# Reading an antibody interface on a DeoR family regulator, edit by edit

## The starting design and how it sits

The target is a DeoR family transcriptional regulator from Enterococcus cecorum; proteins of this family typically bind DNA and control genes. Every structure and outcome described here is computed, and nothing has been measured in a laboratory.

Target sequence: MSTVREAYDVLEDGDKKPINPEKADKKPIKIHQLTVEQERIAQIIDYINVHGEITNREARELLGLADSTTKRFLRKMVAQSLLVVEGTCKTTRYRLA

The binder is an antibody Fv, a heavy-chain and a light-chain variable domain, each numbered sequentially from its first residue.

Starting design: VH: QVQLVQSGAEVKKPGSSVKVSCKASGGSISNLIISWVRQAPGQGLEWMGWIFRLLNIANYAQKFQGRVIITADESSNTAYMELNSLKSEDTAVYYCAKMLFFGYSSSSSSGPKGFGIWGQGTMVTVSS VL: DIVLTQTPLSLPVSLGDQASISCRSSQSIPPYFGGTVLHWYLQKPGQSPKLLIYKVSNRASGVPDRFSGSGSGTDFTLKISRVEAEDLGVYFCSQEKNPFATTFGAGTKLELK

In silico complex, binder last:
Amino acid sequence: MSTVREAYDVLEDGDKKPINPEKADKKPIKIHQLTVEQERIAQIIDYINVHGEITNREARELLGLADSTTKRFLRKMVAQSLLVVEGTCKTTRYRLA
Amino acid sequence: QVQLVQSGAEVKKPGSSVKVSCKASGGSISNLIISWVRQAPGQGLEWMGWIFRLLNIANYAQKFQGRVIITADESSNTAYMELNSLKSEDTAVYYCAKMLFFGYSSSSSSGPKGFGIWGQGTMVTVSS
Amino acid sequence: DIVLTQTPLSLPVSLGDQASISCRSSQSIPPYFGGTVLHWYLQKPGQSPKLLIYKVSNRASGVPDRFSGSGSGTDFTLKISRVEAEDLGVYFCSQEKNPFATTFGAGTKLELK
Repeated sequence: MSTVREAYDVLEDGDKKPINPEKADKKPIKIHQLTVEQERIAQIIDYINVHGEITNREARELLGLADSTTKRFLRKMVAQSLLVVEGTCKTTRYRLA
Repeated sequence: QVQLVQSGAEVKKPGSSVKVSCKASGGSISNLIISWVRQAPGQGLEWMGWIFRLLNIANYAQKFQGRVIITADESSNTAYMELNSLKSEDTAVYYCAKMLFFGYSSSSSSGPKGFGIWGQGTMVTVSS
Repeated sequence: DIVLTQTPLSLPVSLGDQASISCRSSQSIPPYFGGTVLHWYLQKPGQSPKLLIYKVSNRASGVPDRFSGSGSGTDFTLKISRVEAEDLGVYFCSQEKNPFATTFGAGTKLELK
């Protein structure tokens, strides 16, 4: 499954200036289909855009997955620097990185 | 809470290019699925494509393949739509919009919920 | 490609009338996230479009309950139980399919007689 991918791009002249050279305008990868992983990422991200955070239970309900699969997926998103984790055990919650 | 503010009106000659900006506030552009939709004077809405900068992926309507480039810059919190090889038929108001996506309280409402937040629009006029 | 055909293209009404706007798809809309991704928007003069109904029948936040959506298969309907002046404008239906590709109907103008 693909993850966040940085595409190298050429800095442009004029009134558009990159503030962070490492993050200059990058060409997106054109796609013809979303993978299940990409759809799940989009669901989680948009939920947090609205609610500020997401718990393991909320993610399980949102994605319709088993508890262990959900936790593994969320930890993968943390490893990809898409989320940050807070709390421990029953207080675990995730926010946007 | 997210707001989208677009760049000002532009007048262009046929064969040239335009790059319209869409600045987000109240959230990071990278975490938004930003779509571009245009509307010719007196006409309906026409979807052009979208970008999800977080995953650096995009999709373009077939009509605009090869002419449109949709990008986003995380540091300026701004999305861009560049349309090349302009023709008079490209005269339109260009909108950016944020897709709403998910239905937590019910599985039947999960998934795309359409464009819930729109920029104010940017008039692009192509004339000889 | 799915083509959405709206009827009528113009719908003259008096305030207080019930209004009904049709959106017909050229083929069944493939399920996406377990349902039919068919939305309705209102564009008032001089304004950006505004989401009214998502996934056939769900009202967006802040949309009055005089608006209702229904339909299945290829036939979808937006109803306004009592038209108010703020409801005048152009109504668009739209559909989405993987990967978030969107198609709009041509629009129906709701206007005073």

In the predicted pose, heavy-chain CDR-H2 lies along the target's loop from Lys27 to Leu34 and reaches the helix residues Gln38, Ile41 and Ala42. CDR-H3 covers the next helical stretch, where heavy-chain Lys98 forms a salt bridge with the target's Asp46 and Phe101 packs against Ala42, Gln43 and Asp46. The light chain adds Asn98, Pro99 and Phe100 around the target's Leu34, and Tyr32 and Phe33 near Glu39.

Each variant below is compared with the parent sequence, the best design so far. If a variant ranks higher, all its edits carry forward and it becomes the parent; otherwise the parent stays as it is.

## The target's Lys27 to Leu34 loop

What happens when light-chain Pro99 to Asn, in CDR-L3, is paired with heavy-chain Leu100 to Ser, in CDR-H3?

Result: the variant ranks level with the parent sequence. Pro99 packs on the target's His32, Gln33 and Leu34; Asn99 instead hydrogen-bonds to the backbone of His32. Heavy-chain position 100 has only marginal contact with Asp46 either way. Polar bonding may make up for the lost packing, even though heavy-chain Asn59 also gives up its hydrogen bond to the backbone of Ile31.

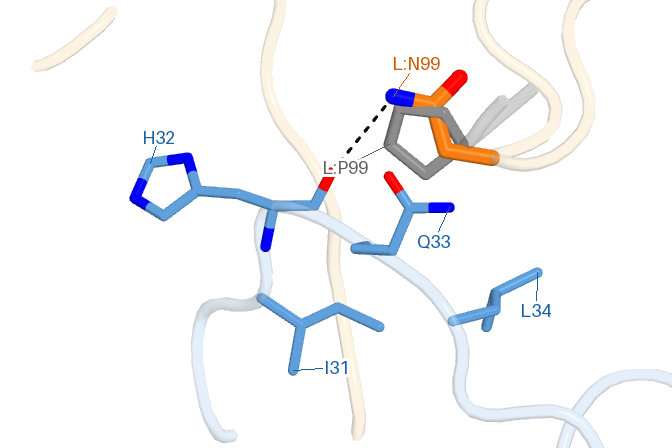
Light-chain Pro99 to Asn, with the old side chain in gray, the new one in orange and the target's Ile31, His32, Gln33 and Leu34 in blue. Throughout, dashed lines are the polar contacts of just the one model drawn; only those that persist from model to model count as bonds in the text.

Can the heavy chain take Asn56 to Arg in CDR-H2 together with Leu100 to Glu and Phe101 to His in CDR-H3?

Result: this variant ranks far lower, and the prediction settles on no reliable pose, so there are no new contacts to read. In the parent, Asn56 hydrogen-bonds to the backbone of the target's Lys27 and packs on Pro28, while Phe101 fills a patch at Ala42, Gln43 and Asp46. Arginine brings positive charge close to a lysine, a plausible problem, but the three edits cannot be separated.

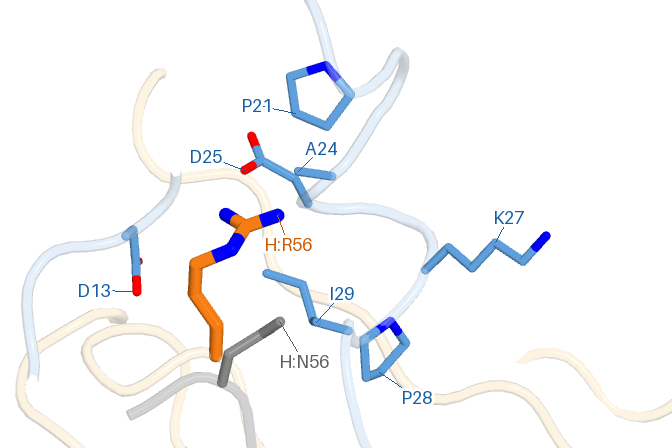
Heavy-chain Asn56 to Arg, shown with target residues including Asp25, Lys27, Pro28 and Ile29.

How does CDR-H2 respond to heavy-chain Ile57 to Asp, with Asn59 to Phe nearby?

Result: the pair is predicted to bind far worse, again without a dependable pose. Ile57 normally packs on the target's Ile31, and Asn59 hydrogen-bonds to that residue's backbone. A charged aspartate is a poor match for a greasy isoleucine, which may be the main trouble. The Asn59 bond looks less critical, since the Pro99 to Asn variant loses it at no visible cost.

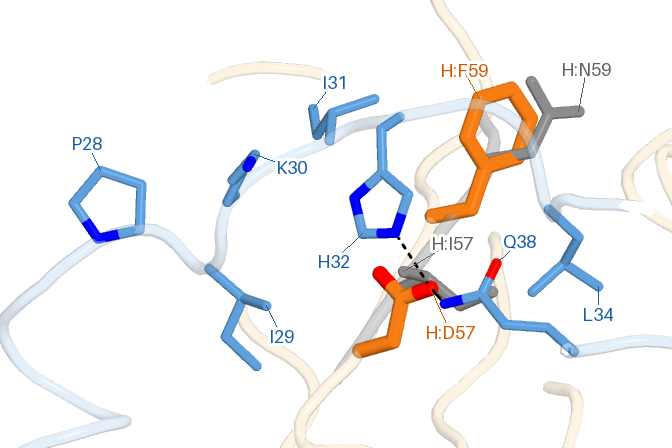
Heavy-chain Ile57 to Asp and Asn59 to Phe, with the target's Pro28, Ile29, Lys30, Ile31, His32, Leu34 and Gln38.

What if position 57 stays greasy, with heavy-chain Ile57 to Leu, and light-chain Pro99 to Asn comes along?

Result: the variant ranks lower. Leu57 keeps the packing on the target's Ile31 and adds Gln38, while light-chain Asn99 again bonds to the backbone of His32. However, the neighboring light-chain Asn98 drops its hydrogen bonds to Glu39 and to the backbone of Leu34, and heavy-chain Asn59 loses its bond too. The lost polar contacts probably outweigh what leucine gains.

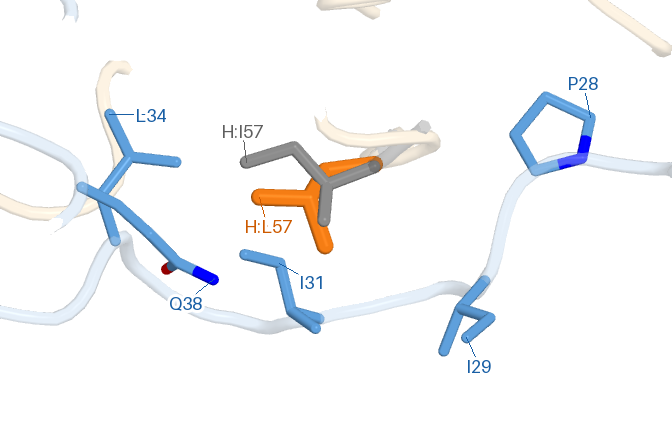
Heavy-chain Ile57 to Leu, with the target's Pro28, Ile29, Ile31, Leu34 and Gln38.

## The helix around Asp46

Does a larger, more polar tip on CDR-H2 help? This variant takes heavy-chain Leu54 to Tyr and Asn59 to Asp, plus Leu32 to Ile in CDR-H1.

Result: it is predicted to bind worse. Tyr54 does gain contacts, packing on the target's Ile41, Ile45 and Leu82 and hydrogen-bonding to the backbone of Leu82. Asp59 swaps its backbone bond for packing on Ile31, and position 32 stays marginal. Elsewhere, heavy-chain Lys98 loses its salt bridge with Asp46, and Phe101 loses its backbone hydrogen bond to the same residue. Losing that charge pair is a likely cost, though no single edit can be blamed.

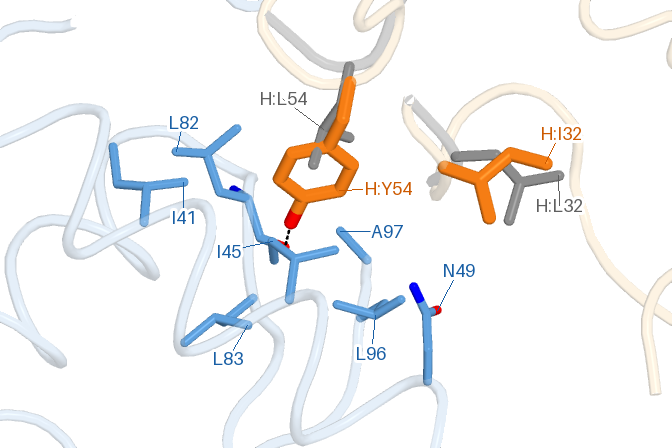
Heavy-chain Leu54 to Tyr and Leu32 to Ile, the old binder laid onto the new pose, with target residues including Ile41, Ile45, Asn49 and Leu82.

Can added polarity in CDR-H3 offset a smaller neighbor? The heavy-chain edits are Phe102 to Tyr, Tyr104 to Pro and, in CDR-H2, Asn56 to Asp.

Result: the variant ranks lower. Tyr102 keeps the old packing and gains a hydrogen bond to the target's His51. Asp56 forms a salt bridge with Lys26 but gives up the bond to the backbone of Lys27 and the packing on Pro28. Pro104 only grazes Leu62, where Tyr104 packs on Tyr47, Glu61 and Leu62. The loss of that large side chain may matter most.

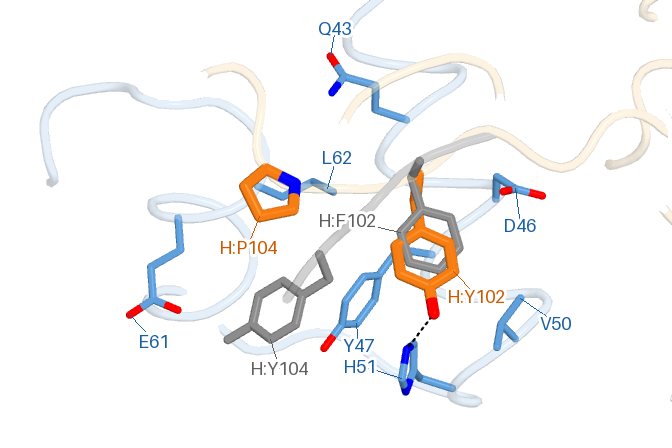
Heavy-chain Phe102 to Tyr and Tyr104 to Pro, with the target's Gln43, Asp46, Tyr47, Val50, His51, Glu61 and Leu62.

## The CDR-L3 tip near Leu34 and Ala42

What does a wider aromatic do at the tip of CDR-L3? Light-chain Phe100 to Trp is tried with heavy-chain Ile57 to Leu.

Result: this variant ranks higher, and both edits carry forward into a new parent sequence. Phe100 packs only on the target's Leu34; Trp100 covers Leu34 and Ala42. Leu57 again touches Ile31 and Gln38, and heavy-chain Phe102 gains a backbone hydrogen bond to Asp46. The bigger nonpolar surface of tryptophan is a reasonable explanation, especially as Leu57 also appears in a lower-ranked variant, but neither edit is tested alone.

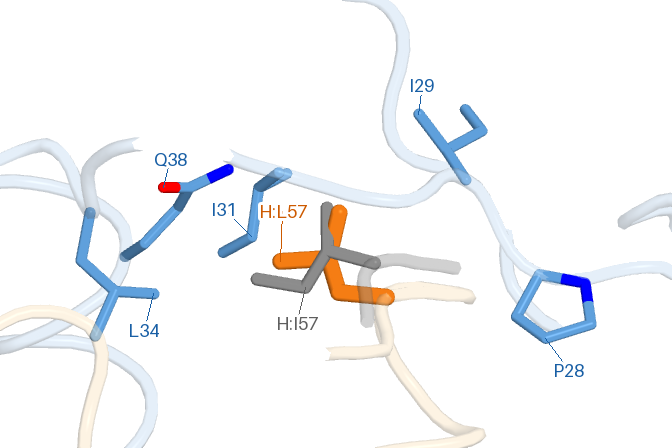
Heavy-chain Ile57 to Leu, with the target's Pro28, Ile29, Ile31, Leu34 and Gln38.

Do more ring and more polarity add to this? The edits are heavy-chain Phe52 to Trp in CDR-H2, heavy-chain Phe102 to Tyr in CDR-H3 and light-chain Pro99 to Ser in CDR-L3.

Result: the predicted ranking hardly moves, and the parent stays. Trp52 extends from the target's Ala42 to Gln38 and Ile41, and Tyr102 adds a hydrogen bond to His51. Against that, Ser99 keeps only His32 of the four residues Pro99 packs on, and heavy-chain Leu55 and Leu57 both lose Gln38 as the pose shifts. Gains and losses seem to cancel.

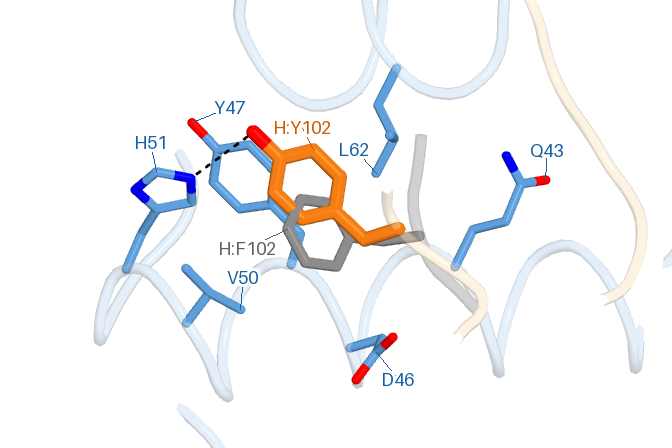
Heavy-chain Phe102 to Tyr, with the target's Gln43, Asp46, Tyr47, Val50, His51 and Leu62.

## Position 58 and the far end of CDR-H3

What if a small CDR-H2 residue grows and a flexible CDR-H3 residue stiffens? The heavy-chain edits are Ala58 to Leu, Gly111 to Pro and Leu100 to Ser.

Result: the variant is predicted to bind better, and all three edits join the parent sequence. Leu58 keeps Ala58's packing on the target's Pro28 and its backbone bonds with Ile29 and Ile31, and adds packing on Lys30. Pro111 packs on Gln43, where glycine has no steady contact. The pose shifts too: heavy-chain Ser105 now hydrogen-bonds to Gln43, and Lys113 forms a salt bridge with Glu39. Extra nonpolar surface and the new charge pair may both contribute; Ser100 remains marginal.

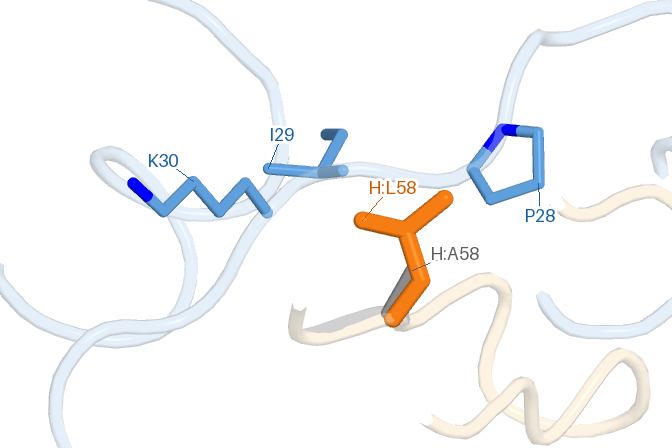
Heavy-chain Ala58 to Leu, with the target's Pro28, Ile29 and Lys30.

Will polar side chains serve at the loop? Here heavy-chain Leu58 to Gln and Leu55 to Met, both in CDR-H2, meet light-chain Pro99 to Arg.

Result: the variant ranks far lower. Arg99 leaves the loop, forming a salt bridge with the target's Glu12 and packing on Tyr8. Gln58 barely meets His32 and loses the backbone bonds with Ile29 and Ile31, while Met55 still packs on Gln38 and Ile41. Heavy-chain Trp50, Ile51 and Asn56 lose loop contacts as well. Arginine's charge may be drawing the binder out of place, though Gln58 could share the blame.

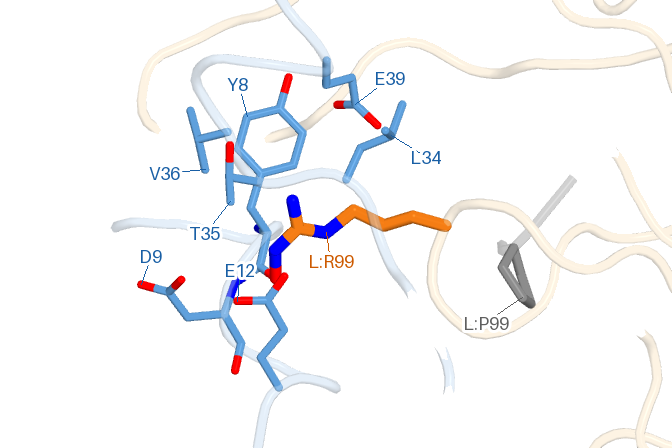
Light-chain Pro99 to Arg, with target residues including Tyr8, Glu12, Leu34, Val36 and Glu39.

Is there slack in the middle of CDR-H2 and at a CDR-H3 glycine? The heavy-chain edits are Leu55 to Arg, Asn56 to Ser and Gly103 to Leu.

Result: the predicted ranking falls a long way, with no trustworthy pose. In the parent, Leu55 packs on the target's Gln38 and Ile41, Asn56 hydrogen-bonds to the backbone of Lys27, and Gly103 lies lightly against Gln43 and Leu62. Placing a charge where leucine meets isoleucine is a likely fault, but the edits arrive together.

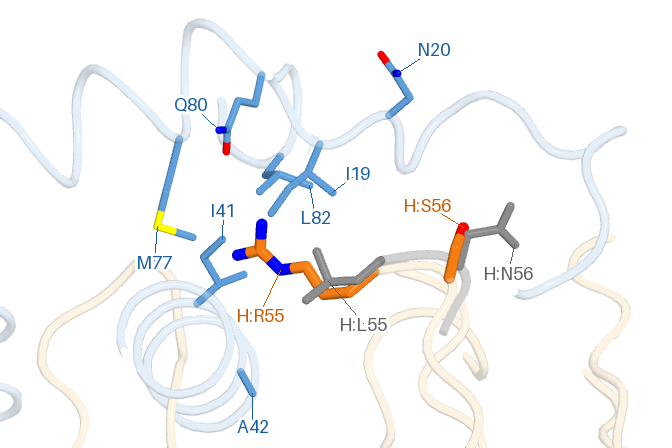
Heavy-chain Asn56 to Ser and Leu55 to Arg, the variant laid onto the earlier design's pose, with target residues including Ile41, Ala42 and Leu82.

Does the shape of the greasy residue at 58 matter? Heavy-chain Leu58 to Ile is joined by Ser105 to Ala in CDR-H3.

Result: no real change. Ile58 reproduces every Leu58 contact, on the target's Pro28 and Lys30 and with the backbones of Ile29 and Ile31. Ala105 loses the hydrogen bond to Gln43 but keeps its backbone bond with Leu62 and its packing on Leu63. That side-chain bond therefore seems to be worth little.

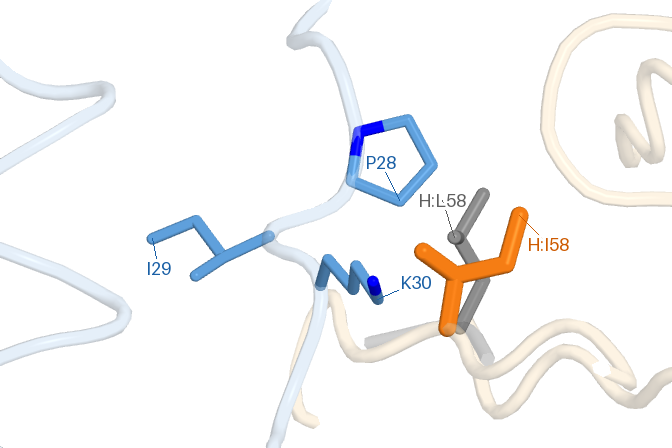
Heavy-chain Leu58 to Ile, with the target's Pro28, Ile29 and Lys30.

What if the bulk moves around? The heavy-chain edits are Trp50 to Ile and Leu58 to Trp in CDR-H2, and Phe101 to Gln in CDR-H3.

Result: the variant is predicted to bind far worse. Ile50 loses Trp50's packing on the target's Ile31, Trp58 only brushes Ile29, and Gln101 keeps the backbone bond to Asp46 but none of phenylalanine's packing. The pose shifts, and Ile51 and Asn56 also lose their loop contacts. Lost nonpolar packing at several points fits the drop.

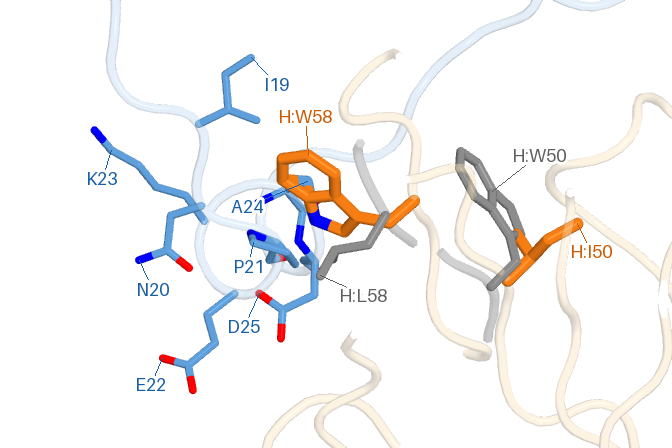
Heavy-chain Leu58 to Trp and Trp50 to Ile, the old binder laid onto the new pose, with target residues including Pro21, Lys23 and Asp25.

## Position 57, Glu61 and the CDR-L1 side

Can position 57 carry a polar ring? Heavy-chain Leu57 to Tyr is combined with heavy-chain Tyr104 to Phe and light-chain Tyr32 to Pro, in CDR-L1.

Result: the variant ranks on a par with the parent sequence. Tyr57 packs on the target's Ile29, Ile31 and Gln38 and hydrogen-bonds to Gln38, though Leu55 loses its own contact there. Phe104 holds Glu61 and Leu62 just as tyrosine does, so the hydroxyl appears dispensable. Light-chain position 32 has no steady contact before or after.

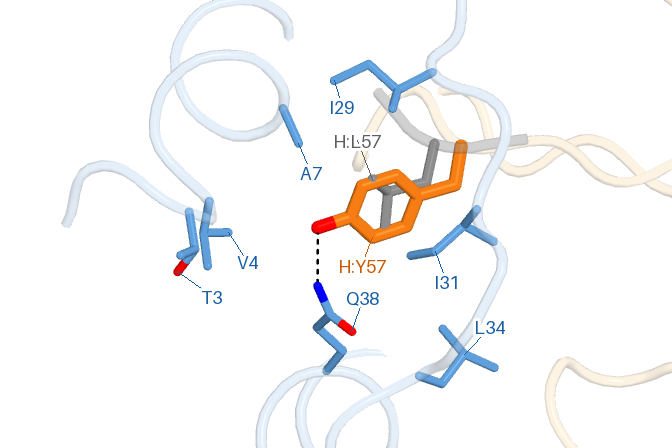
Heavy-chain Leu57 to Tyr, with target residues including Ile29, Ile31, Leu34 and Gln38.

Could a charge at 104 work beside an acidic residue? The edits are heavy-chain Tyr104 to Arg, light-chain Tyr32 to Ile and light-chain Phe33 to Ile.

Result: again the ranking is about even. Arg104 packs on the target's Glu61 and Leu62 as before and adds a salt bridge with Glu61. Light-chain Ile33 loses all of Phe33's packing on Leu34, Thr35, Val36 and Glu39. The new charge pair may be paying for that loss.

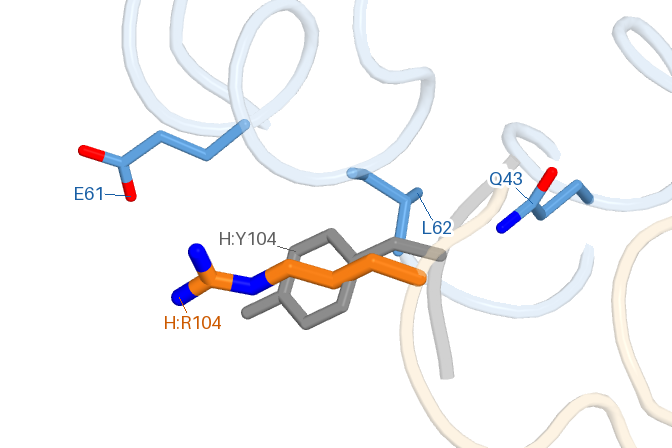
Heavy-chain Tyr104 to Arg, with the target's Gln43, Glu61 and Leu62.

Is there room for larger rings? The variant has heavy-chain Leu55 to Trp, heavy-chain Lys113 to Tyr and light-chain Phe33 to Trp.

Result: it ranks far lower, and no pose can be relied on. The parent has Leu55 on the target's Gln38 and Ile41, Lys113 in a salt bridge with Glu39, and Phe33 against Leu34 to Val36 and Glu39. Tyrosine cannot replace lysine's charge and two side chains grow at once, so crowding and the lost charge pair are both possible causes.

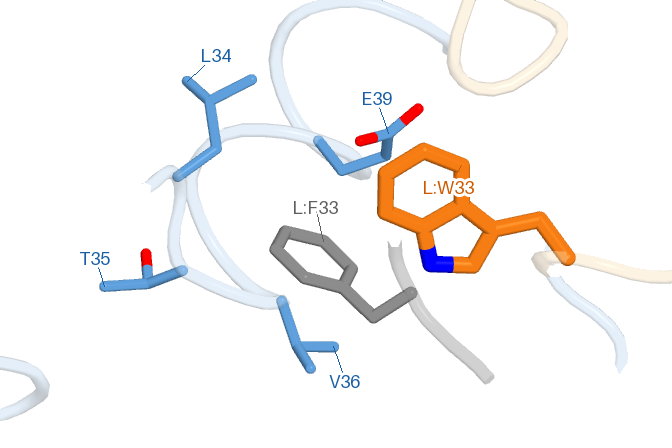
Light-chain Phe33 to Trp, the variant laid onto the earlier design's pose, with the target's Leu34, Thr35, Val36 and Glu39.

## CDR-H2 and the anchors of CDR-H3

Does a plain ring suit position 57? Heavy-chain Leu57 to Phe is tried with Gly103 to Asn in CDR-H3.

Result: the variant is predicted to bind far worse. Phe57 packs on the target's Leu34 and Gln38 but leaves Ile31, and Asn103 has no steady contact. The pose shifts, costing heavy-chain Ser105 its bonds to Gln43 and Leu62. Since Tyr57 is tolerated, an aromatic ring alone does not explain the fall, and the contacts leave the cause open.

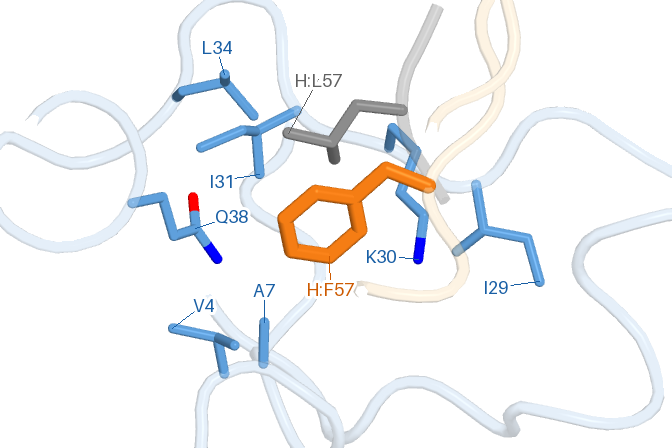
Heavy-chain Leu57 to Phe, with target residues including Ile29, Ile31, Leu34 and Gln38.

Can tyrosine stand in at two polar anchors, with heavy-chain Asn56 to Tyr in CDR-H2 and Lys98 to Tyr in CDR-H3?

Result: this one also ranks far lower. Tyr56 packs on the target's Lys26 and keeps the backbone bond with Ile29, but the bond to the backbone of Lys27 is gone. Tyr98 only skims Asp46 and Asn49. With no positive charge to pair with Asp46, the loss of the salt bridge is a likely contributor.

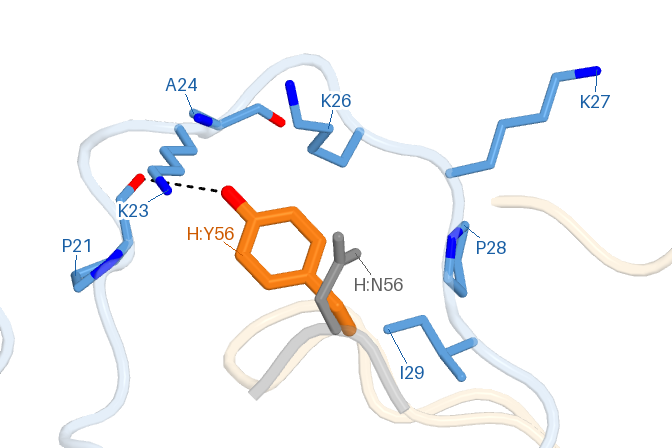
Heavy-chain Asn56 to Tyr, with target residues including Lys26, Lys27, Pro28 and Ile29.

## The whole interface

The best design overall is the parent sequence that carries heavy-chain Ile57 to Leu, Ala58 to Leu, Leu100 to Ser and Gly111 to Pro, with light-chain Phe100 to Trp. It is predicted to bind far better than the starting design.

Final design: VH: QVQLVQSGAEVKKPGSSVKVSCKASGGSISNLIISWVRQAPGQGLEWMGWIFRLLNLLNYAQKFQGRVIITADESSNTAYMELNSLKSEDTAVYYCAKMSFFGYSSSSSSPPKGFGIWGQGTMVTVSS VL: DIVLTQTPLSLPVSLGDQASISCRSSQSIPPYFGGTVLHWYLQKPGQSPKLLIYKVSNRASGVPDRFSGSGSGTDFTLKISRVEAEDLGVYFCSQEKNPWATTFGAGTKLELK

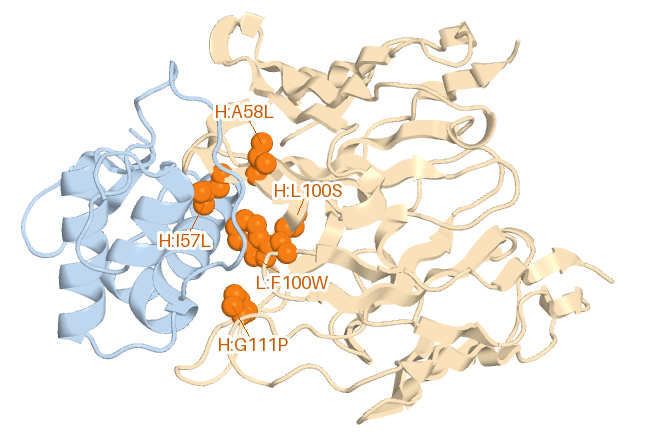
The whole final complex, with the target in pale blue, the binder in pale orange and the side chains that differ from the start as orange spheres.

## What this target wants from a binder

The predictions favor a nonpolar CDR-H2 against the target's Lys27 to Leu34 loop. At heavy-chain 58, leucine and isoleucine serve equally; glutamine and tryptophan appear only in variants that fall far. At 57, leucine suits and tyrosine is tolerated, while aspartate and phenylalanine sit in poor combinations. Trp50 and Leu55 are best kept, as is Asn56, whose every replacement lands in a lower-ranked variant, though always in company.

Around Asp46, the predictions favor lysine at heavy-chain 98 for its charge and phenylalanine at 101 for its packing. Position 104 needs reach more than one particular chemistry: tyrosine, phenylalanine and arginine all hold up, but proline does not reach. Gly103 is safest left alone, and Lys113 is worth keeping opposite Glu39.

On the light chain, tryptophan at 100 is favored beside Leu34 and Ala42. Proline is the steady choice at 99; small polar residues give mixed results, and arginine goes with a displaced pose. Above all, avoid charge against the nonpolar patches, and do not count on one new contact to repay several lost ones. Because most edits were tested together, these remain leanings rather than rules.